# A helical minibinder against a MazG domain protein

The surface covered by the binder was largely helical, with aliphatic and aromatic side chains interspersed among charged ones. It belonged to a MazG nucleotide pyrophosphohydrolase domain-containing protein from Gammaproteobacteria. All structures, and every judgment of whether a mutation strengthened, weakened or preserved binding, were computed rather than measured.

Target sequence: MQKFGLDSLRSDKYSSLESEIVKEKATTLGRAGKRLQQAVDHYYANIDGAGETHRQSLINEVTDAVWALILQREFSGFCHQNLEWITEHYDVPPEAINRMGKQPHK

Starting binder, 93 residues: MSEEKEEEEKLKEEALEILEGQAEEMKELIEKAKDKLSPADMPILYLALLEFIQNVQVFENGSNPKKVVDRLKKSKEELEKLIKEFEEKAKEA

This is the structural model for those sequences.
Amino acid sequence: MQKFGLDSLRSDKYSSLESEIVKEKATTLGRAGKRLQQAVDHYYANIDGAGETHRQSLINEVTDAVWALILQREFSGFCHQNLEWITEHYDVPPEAINRMGKQPHK
Amino acid sequence: MSEEKEEEEKLKEEALEILEGQAEEMKELIEKAKDKLSPADMPILYLALLEFIQNVQVFENGSNPKKVVDRLKKSKEELEKLIKEFEEKAKEA
């Protein structure tokens, strides 16, 4: 039987449409997640030597990547506790979390 | 480096084992649902699959391996609960 059982669920016309949707959302979520990981890595690699302007830029990049991932998760149907999910999966610096509280999503 | 590196590699190996187990559980879930899946069940299965894919992506992106293992253990419990719910629905159908 198929190693990834998704093909067996997608054997009919109805399942084929959902396979394309899954691929699209997985790609979009993957891009947002990779952006966040890269921003986190960049922050920790550079924060100790950063002047104030550079420090704010590092924090902003992480915060923006967190918001982008939240948005993509909401578009994919994950409507609750997305910030908690992200902080469980990524080492988001506390300064970026605090920044989100000062700039609430409208 | 030797002790921290060994712990990190052990955690990465543990994460891979959990992900491989989740892949088998997802395959089992889809197999059990294929002939009895209702339209109401499709969003639940869709989200479970996307959550599994994101767990793979987080692991592949090089996130903190301890966080990854801790989250995967919680995700495994959630998946097992979902499989049990679908088994009950299959009995009723």
């Amino acid at each position: 039987m198929q190693k990834f059982g998704l093909d067996s669920l997608r054997s009919d016309k109805y399942s084929s449409l959902e396979s394309e949707i899954v691929k699209e959302k997985a790609t979009t979520l993957g891009r947002a997640g990779k952006r966040l990981q890269q921003a986190v890595d960049h922050y920790y690699a550079n924060i100790d030597g950063a002047g104030e302007t550079h420090r704010q830029s590092l924090i902003n990049e992480v915060t923006d990547a967190v918001w982008a991932l939240i948005l993509q998760r909401e578009f994919s149907g994950f409507c609750h506790q997305n910030l908690e999910w992200i902080t469980e999966h990524y080492d988001v610096p506390p300064e970026a979390i605090n920044r989100m509280g000062k700039q609430p999503h409208k | 480096m030797s002790e921290e590196k060994e712990e990190e590699e052990k955690l990465k190996e543990e994460a891979l084992e959990i992900l491989e187990g989740q892949a088998e559980e997802m395959k089992e879930l889809i197999e059990k649902a294929k002939d009895k899946l209702s339209p109401a069940d499709m969003p639940i299965l869709y989200l479970a699959l996307l959550e599994f894919i994101q767990n793979v992506q987080v692991f592949e992106n090089g996130s903190n391996p301890k966080k990854v293992v801790d989250r995967l253990k919680k995700s495994k419990e959630e998946l097992e609960k979902l499989i049990k719910e679908f088994e009950e629905k299959a009995k009723e159908a």

Helix 2 of the binder supplied most of the starting interface, with support from helices 1 and 3 and the loop preceding helix 3. Each step mutated the best design so far, termed the template, and was compared with it. Target residues are labelled as such; all others belong to the binder.

## The flanks of the interface

In step 1, L29K with R71L was predicted to be a gain for binding, and both entered the template. Position 29, in helix 1, made no stable target contact before or after. In helix 3, R71 had formed a salt bridge with target E88 and rested against target H89; leucine packed against both, suggesting that a nonpolar side chain could serve here. The binder also shifted, gaining a hydrogen bond from E31 to target S16 and losing packing between I30 and target L9, among other changes.

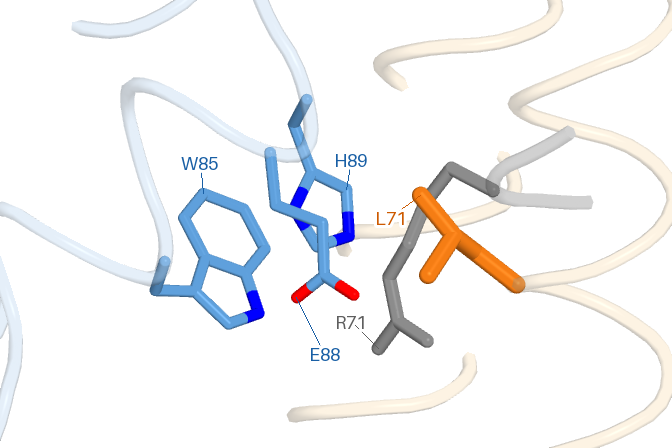
R71L beside target W85, E88 and H89, with the old side chain in gray, the new one in orange and target residues in blue. In every panel, a dashed line is a polar contact in that particular model; a bond that most other predictions lack is treated as absent in the text.

In step 2, the binder bearing E8I and I53K fell far below the template in predicted binding. Position 8, in helix 1, stayed clear of the target. I53, in helix 2, had grazed target A26, whereas lysine found no lasting partner. The binder moved and E31 lost its hydrogen bond to target S16. A charge may have been poorly accommodated beside this nonpolar patch.

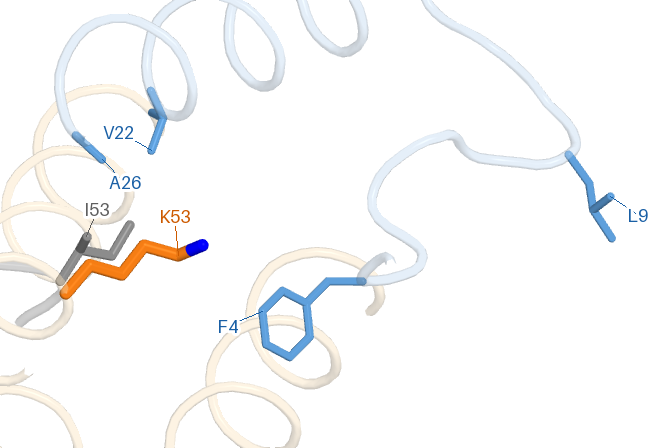
I53K with target F4, L9, V22 and A26.

Step 3 evaluated E17V with V68Y, and the computed verdict was unfavorable. Position 17, in helix 1, lay outside the interface. In helix 3, tyrosine replaced a marginal contact with target H89 by a hydrogen bond to its backbone, but S63 lost a hydrogen bond to target Q37 and K67 no longer lay against target E88. Fitting the large ring may have disturbed its neighbors.

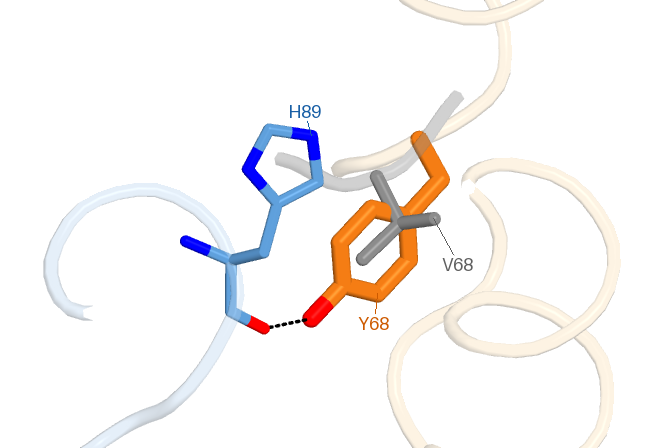
V68Y beside target H89.

When the binder took on E17Q and E31D in step 4, its modelled engagement with the target was preserved, and the template was retained. Position 17 again contacted nothing on the target. The shorter acid at position 31, in helix 1, hydrogen-bonded to target S19 instead of target S16, and K27 also bonded to target S19. This polar edge appeared to accept alternative pairings.

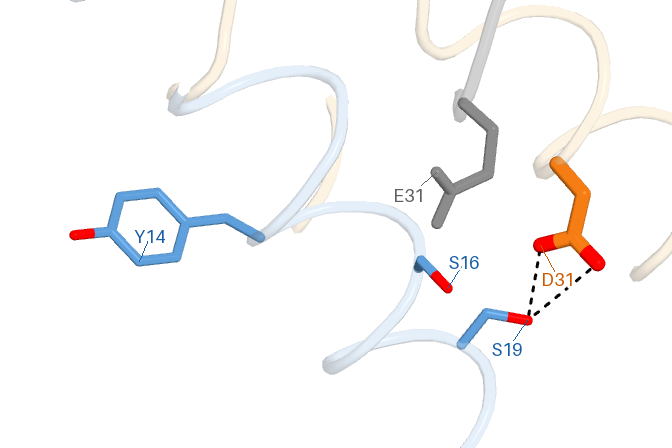
E31D with target Y14, S16 and S19.

The Y46F/E87Q variant of step 5 showed greatly reduced predicted binding. Y46, in helix 2, had hydrogen-bonded to target S16 and lain against target E18, S19 and V22. Phenylalanine, lacking the hydroxyl, lost touch with both serines, and the binder shifted. Because position 87, in helix 3, made no target contact, the missing hydroxyl was the likelier cause, although it was not tested alone.

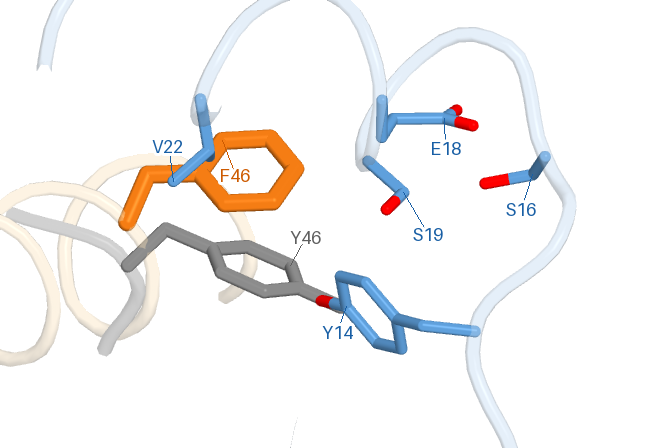
Y46F with target Y14, S16, E18, S19 and V22.

## The center, around target R73 and W85

In step 6, Q54E with G62S amounted to a predicted gain for binding, and both were carried forward. Q54, in helix 2, had hydrogen-bonded to target R73 while packing against target L29 and W85. Glutamate, similar in shape, kept that packing and formed a salt bridge with the arginine, while E51 gave up its own. In the loop, S62 lightly touched target Q37. Position 54 may have offered a better approach to the arginine, but the two mutations were not separated.

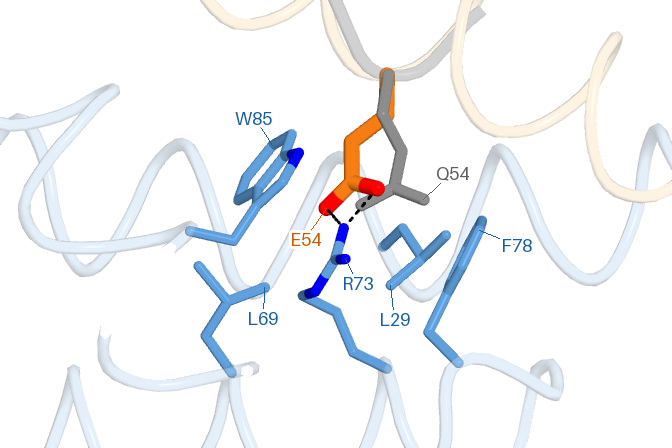
Q54E with target L29, L69, R73, F78 and W85.

The binder bearing E54H and L72A, in step 7, underperformed the template in the prediction. Histidine kept the packing of glutamate but exchanged the salt bridge to target R73 for a hydrogen bond, and E51 lost its hydrogen bond to target W85. A largely neutral ring probably complemented arginine less well. Position 72 made no target contact, though shortening it could have loosened helix 3.

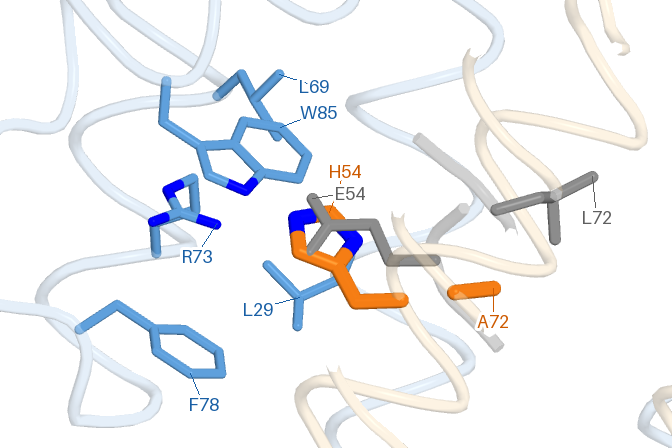
E54H and L72A with target L29, L69, R73, F78 and W85.

E51F and V68Q were assessed in step 8, and the computed call was strongly unfavorable. Phenylalanine at position 51, in helix 2, packed against target F78 and W85 but could not accept the tryptophan's hydrogen bond as glutamate had. Q68, like the earlier tyrosine, bonded to the backbone of target H89, and the binder changed position. Added aromatic contact did not rescue the pair, and either mutation could have contributed.

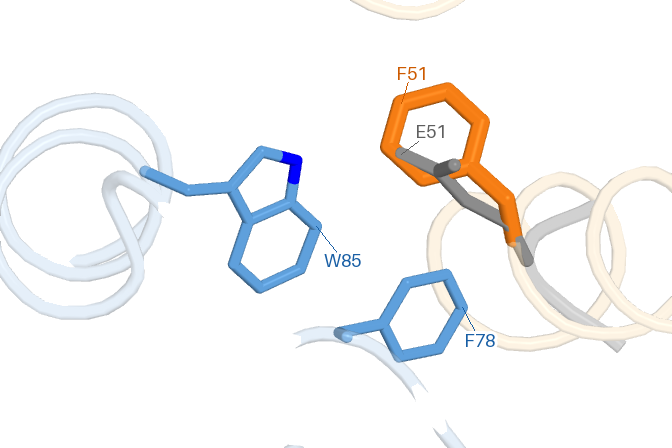
E51F beside target F78 and W85.

With E54M and S63I in step 9, the binder's engagement was expected to be severely impaired. No reliable binding geometry emerged, so the new contacts were unknown. Methionine removed the charge facing target R73, while isoleucine put a hydrophobic group where the loop serine had skimmed polar target Q37 and D41. Both were plausible mismatches.

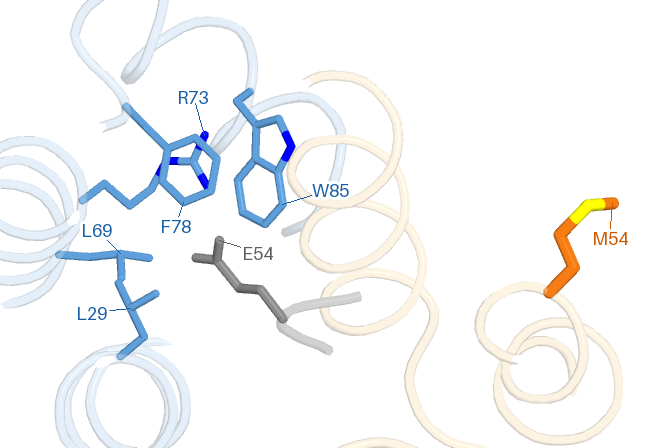
E54M, laid onto the template's pose, with target L29, L69, R73, F78 and W85.

## The middle and C-terminal end of helix 2

The E31D/N61L variant of step 10 showed sharply reduced predicted binding and could not be placed on the target with confidence. In the template, E31 had brushed target S15, S16 and S19, and N61, at the end of helix 2, had rested against target K34 and Q37. Since E31D had been tolerated on an earlier template, suspicion fell on leucine, whose shape may have fitted poorly.

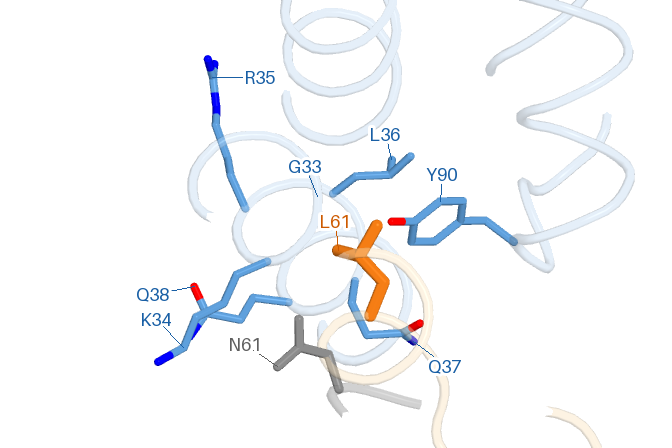
N61L, laid onto the template's pose, with target G33, K34, Q37, Q38 and Y90.

In step 11, Q57E with N61V was computed to be a large loss for binding. The model gave no dependable arrangement of the complex. Q57, in helix 2, had hydrogen-bonded to the backbone of target A26; a glutamine amide can donate to a backbone carbonyl, whereas charged glutamate cannot. That offered one explanation, although this step could not exclude an effect of valine beside target K34 and Q37.

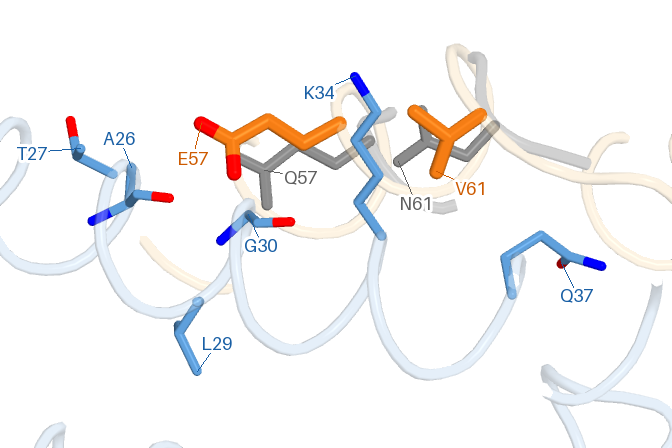
Q57E and N61V, laid onto the template's pose, with target A26, G30, K34 and Q37.

The binder bearing E54Y and S62Q, in step 12, was predicted to perform far worse than the template. Its placement was too uncertain to assign contacts. Tyrosine removed the acid paired with target R73 and may have crowded the space by target L29 and W85. The effect of enlarging S62, near target Q37, remained unresolved.

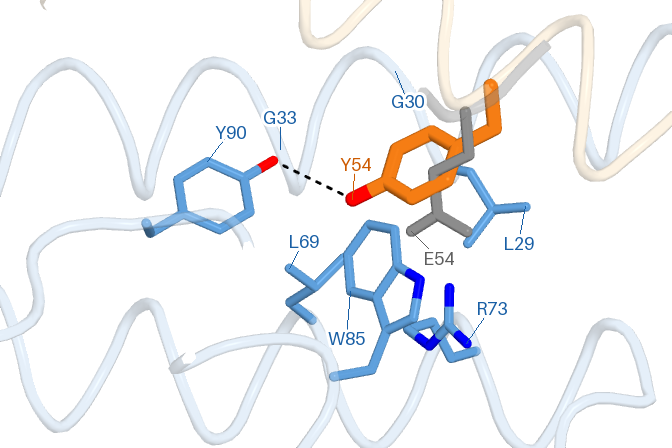
E54Y with target L29, L69, R73, W85 and Y90.

Step 13 examined E51M with E54L, and the predicted effect was strongly unfavorable. Again, no trustworthy complex was obtained. Neither nonpolar replacement could reproduce the hydrogen bond from E51 to target W85 or the salt bridge from E54 to target R73. Despite its aromatic residues, this patch seemed to need polar partners.

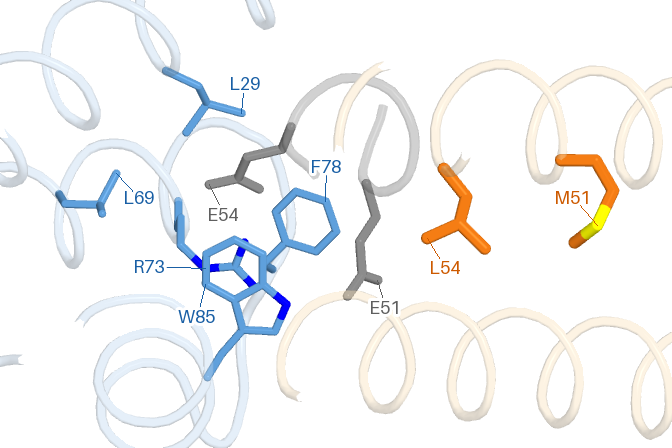
E54L and E51M, laid onto the template's pose, with target L29, L69, R73, F78 and W85.

Once the binder took on E54D and V58L in step 14, its modelled engagement was greatly impaired. Aspartate kept the salt bridge to target R73 and contact with target L29, but no longer packed against target R73 or W85. L58, in helix 2, reached target W85 in addition to valine's partners, target H89 and Y90. Hydrogen bonds from E51 to target W85 and from N55 to target H89 disappeared. The salt bridge was thus insufficient: the shorter acid, the larger neighbor or both may have upset the surrounding fit.

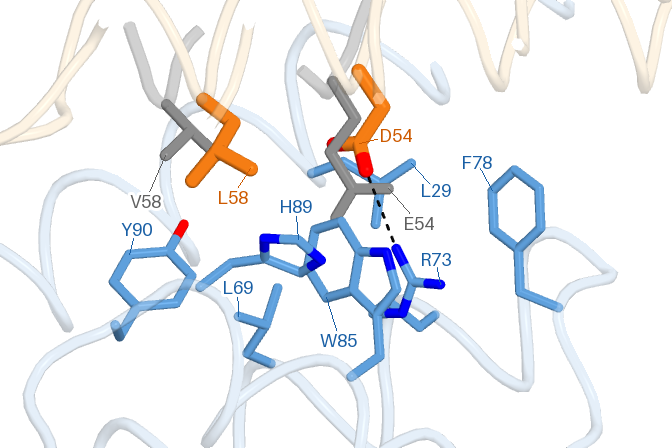
E54D and V58L with target L29, R73, W85, H89 and Y90.

## Behind the binding face and along its rim

In step 15, L19A with V56I represented a predicted gain for binding, and both joined the template. Neither position 19, in helix 1, nor position 56, in helix 2, touched the target consistently before or after, so the contacts did not explain the result. An adjustment of the binder's own packing was one possibility.

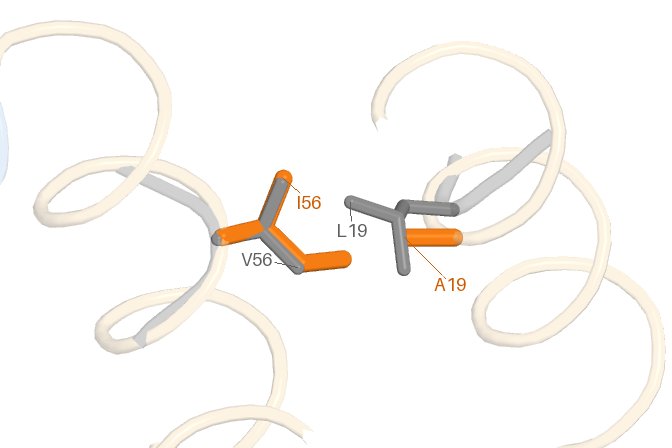
V56I and L19A, with no target residue near enough to be drawn.

In step 16, the binder bearing N61V and E85K performed like the template in predicted binding and was not adopted. Valine settled against target K34 and Q37, which asparagine only grazed in this template, and position 85, in helix 3, remained out of contact. A compact nonpolar residue therefore seemed acceptable at position 61, pointing to Q57E as the likelier problem in step 11.

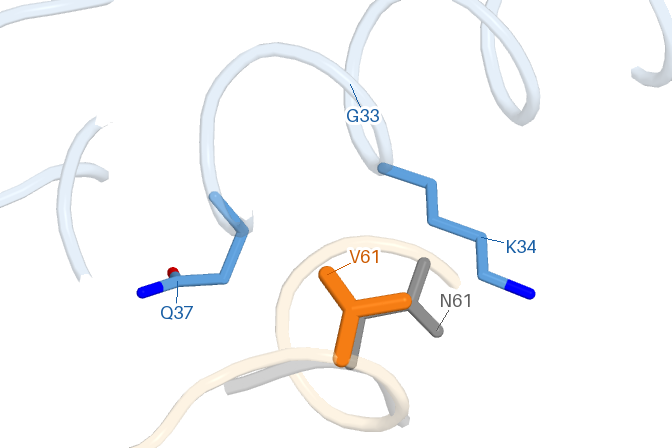
N61V with target G33, K34 and Q37.

Step 17 evaluated Q57E with N61F, and the computed judgment was strongly unfavorable. No binding mode could be assigned reliably. As in step 11, glutamate removed the likely hydrogen-bond donor to the backbone of target A26, although a bulky ring beside target K34 and Q37 may also have interfered.

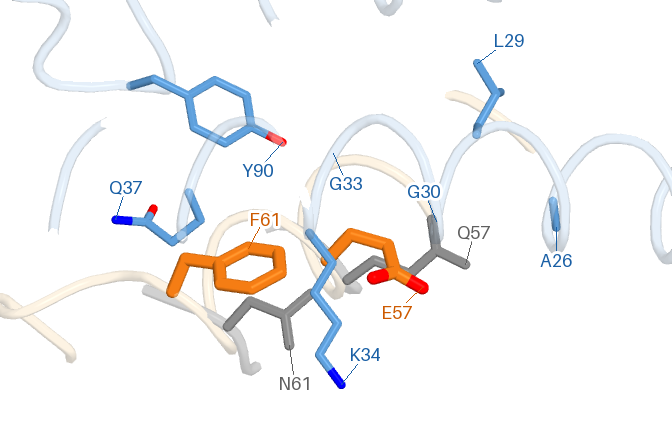
Q57E and N61F, laid onto the template's pose, with target A26, G30, K34, Q37 and Y90.

## The interface as a whole

The best design came from step 15 and carried L19A, L29K, Q54E, V56I, G62S and R71L. Its predicted binding was far better than that of the starting binder, and its interface was modelled with confidence.

Final binder: MSEEKEEEEKLKEEALEIAEGQAEEMKEKIEKAKDKLSPADMPILYLALLEFIENIQVFENSSNPKKVVDLLKKSKEELEKLIKEFEEKAKEA

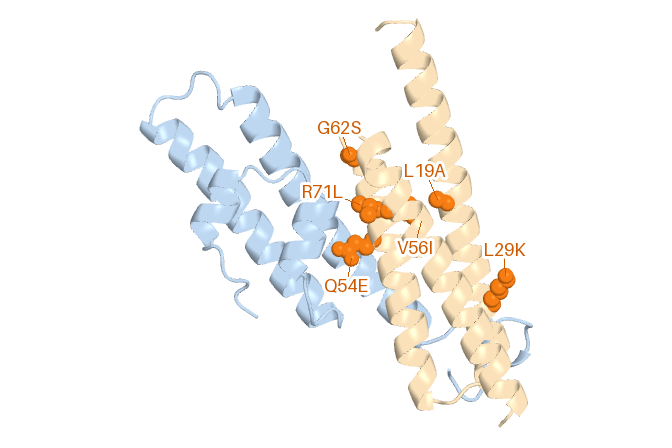
The final complex, with the target in pale blue, the binder in pale orange and side chains that differ from the start as orange spheres.

The predictions favored a helix 2 that combined nonpolar packing with well-placed polar groups. Glutamate at position 54 paired with target R73, glutamate at 51 hydrogen-bonded to target W85, and glutamine at 57 reached the backbone of target A26. Tyrosine appeared preferable at 46, against target E18 and V22, although its bond to target S16 was absent from the final model. Valine at 58 and leucine at 71 supplied packing around target H89. L47 and L50 covered target F78, and N55 bonded to target H89, but these positions were never varied. The rim allowed some latitude, accepting either acid at 31 and asparagine or valine at 61.

The predictions disfavored variants that put aromatic or nonpolar residues at 51 or 54, shortened the acid at 54 while enlarging 58, introduced charge at 53 or 57, removed the hydroxyl at 46, or placed larger side chains at 61 or 68. Because mutations were always made in pairs, these single-position preferences remained inferences.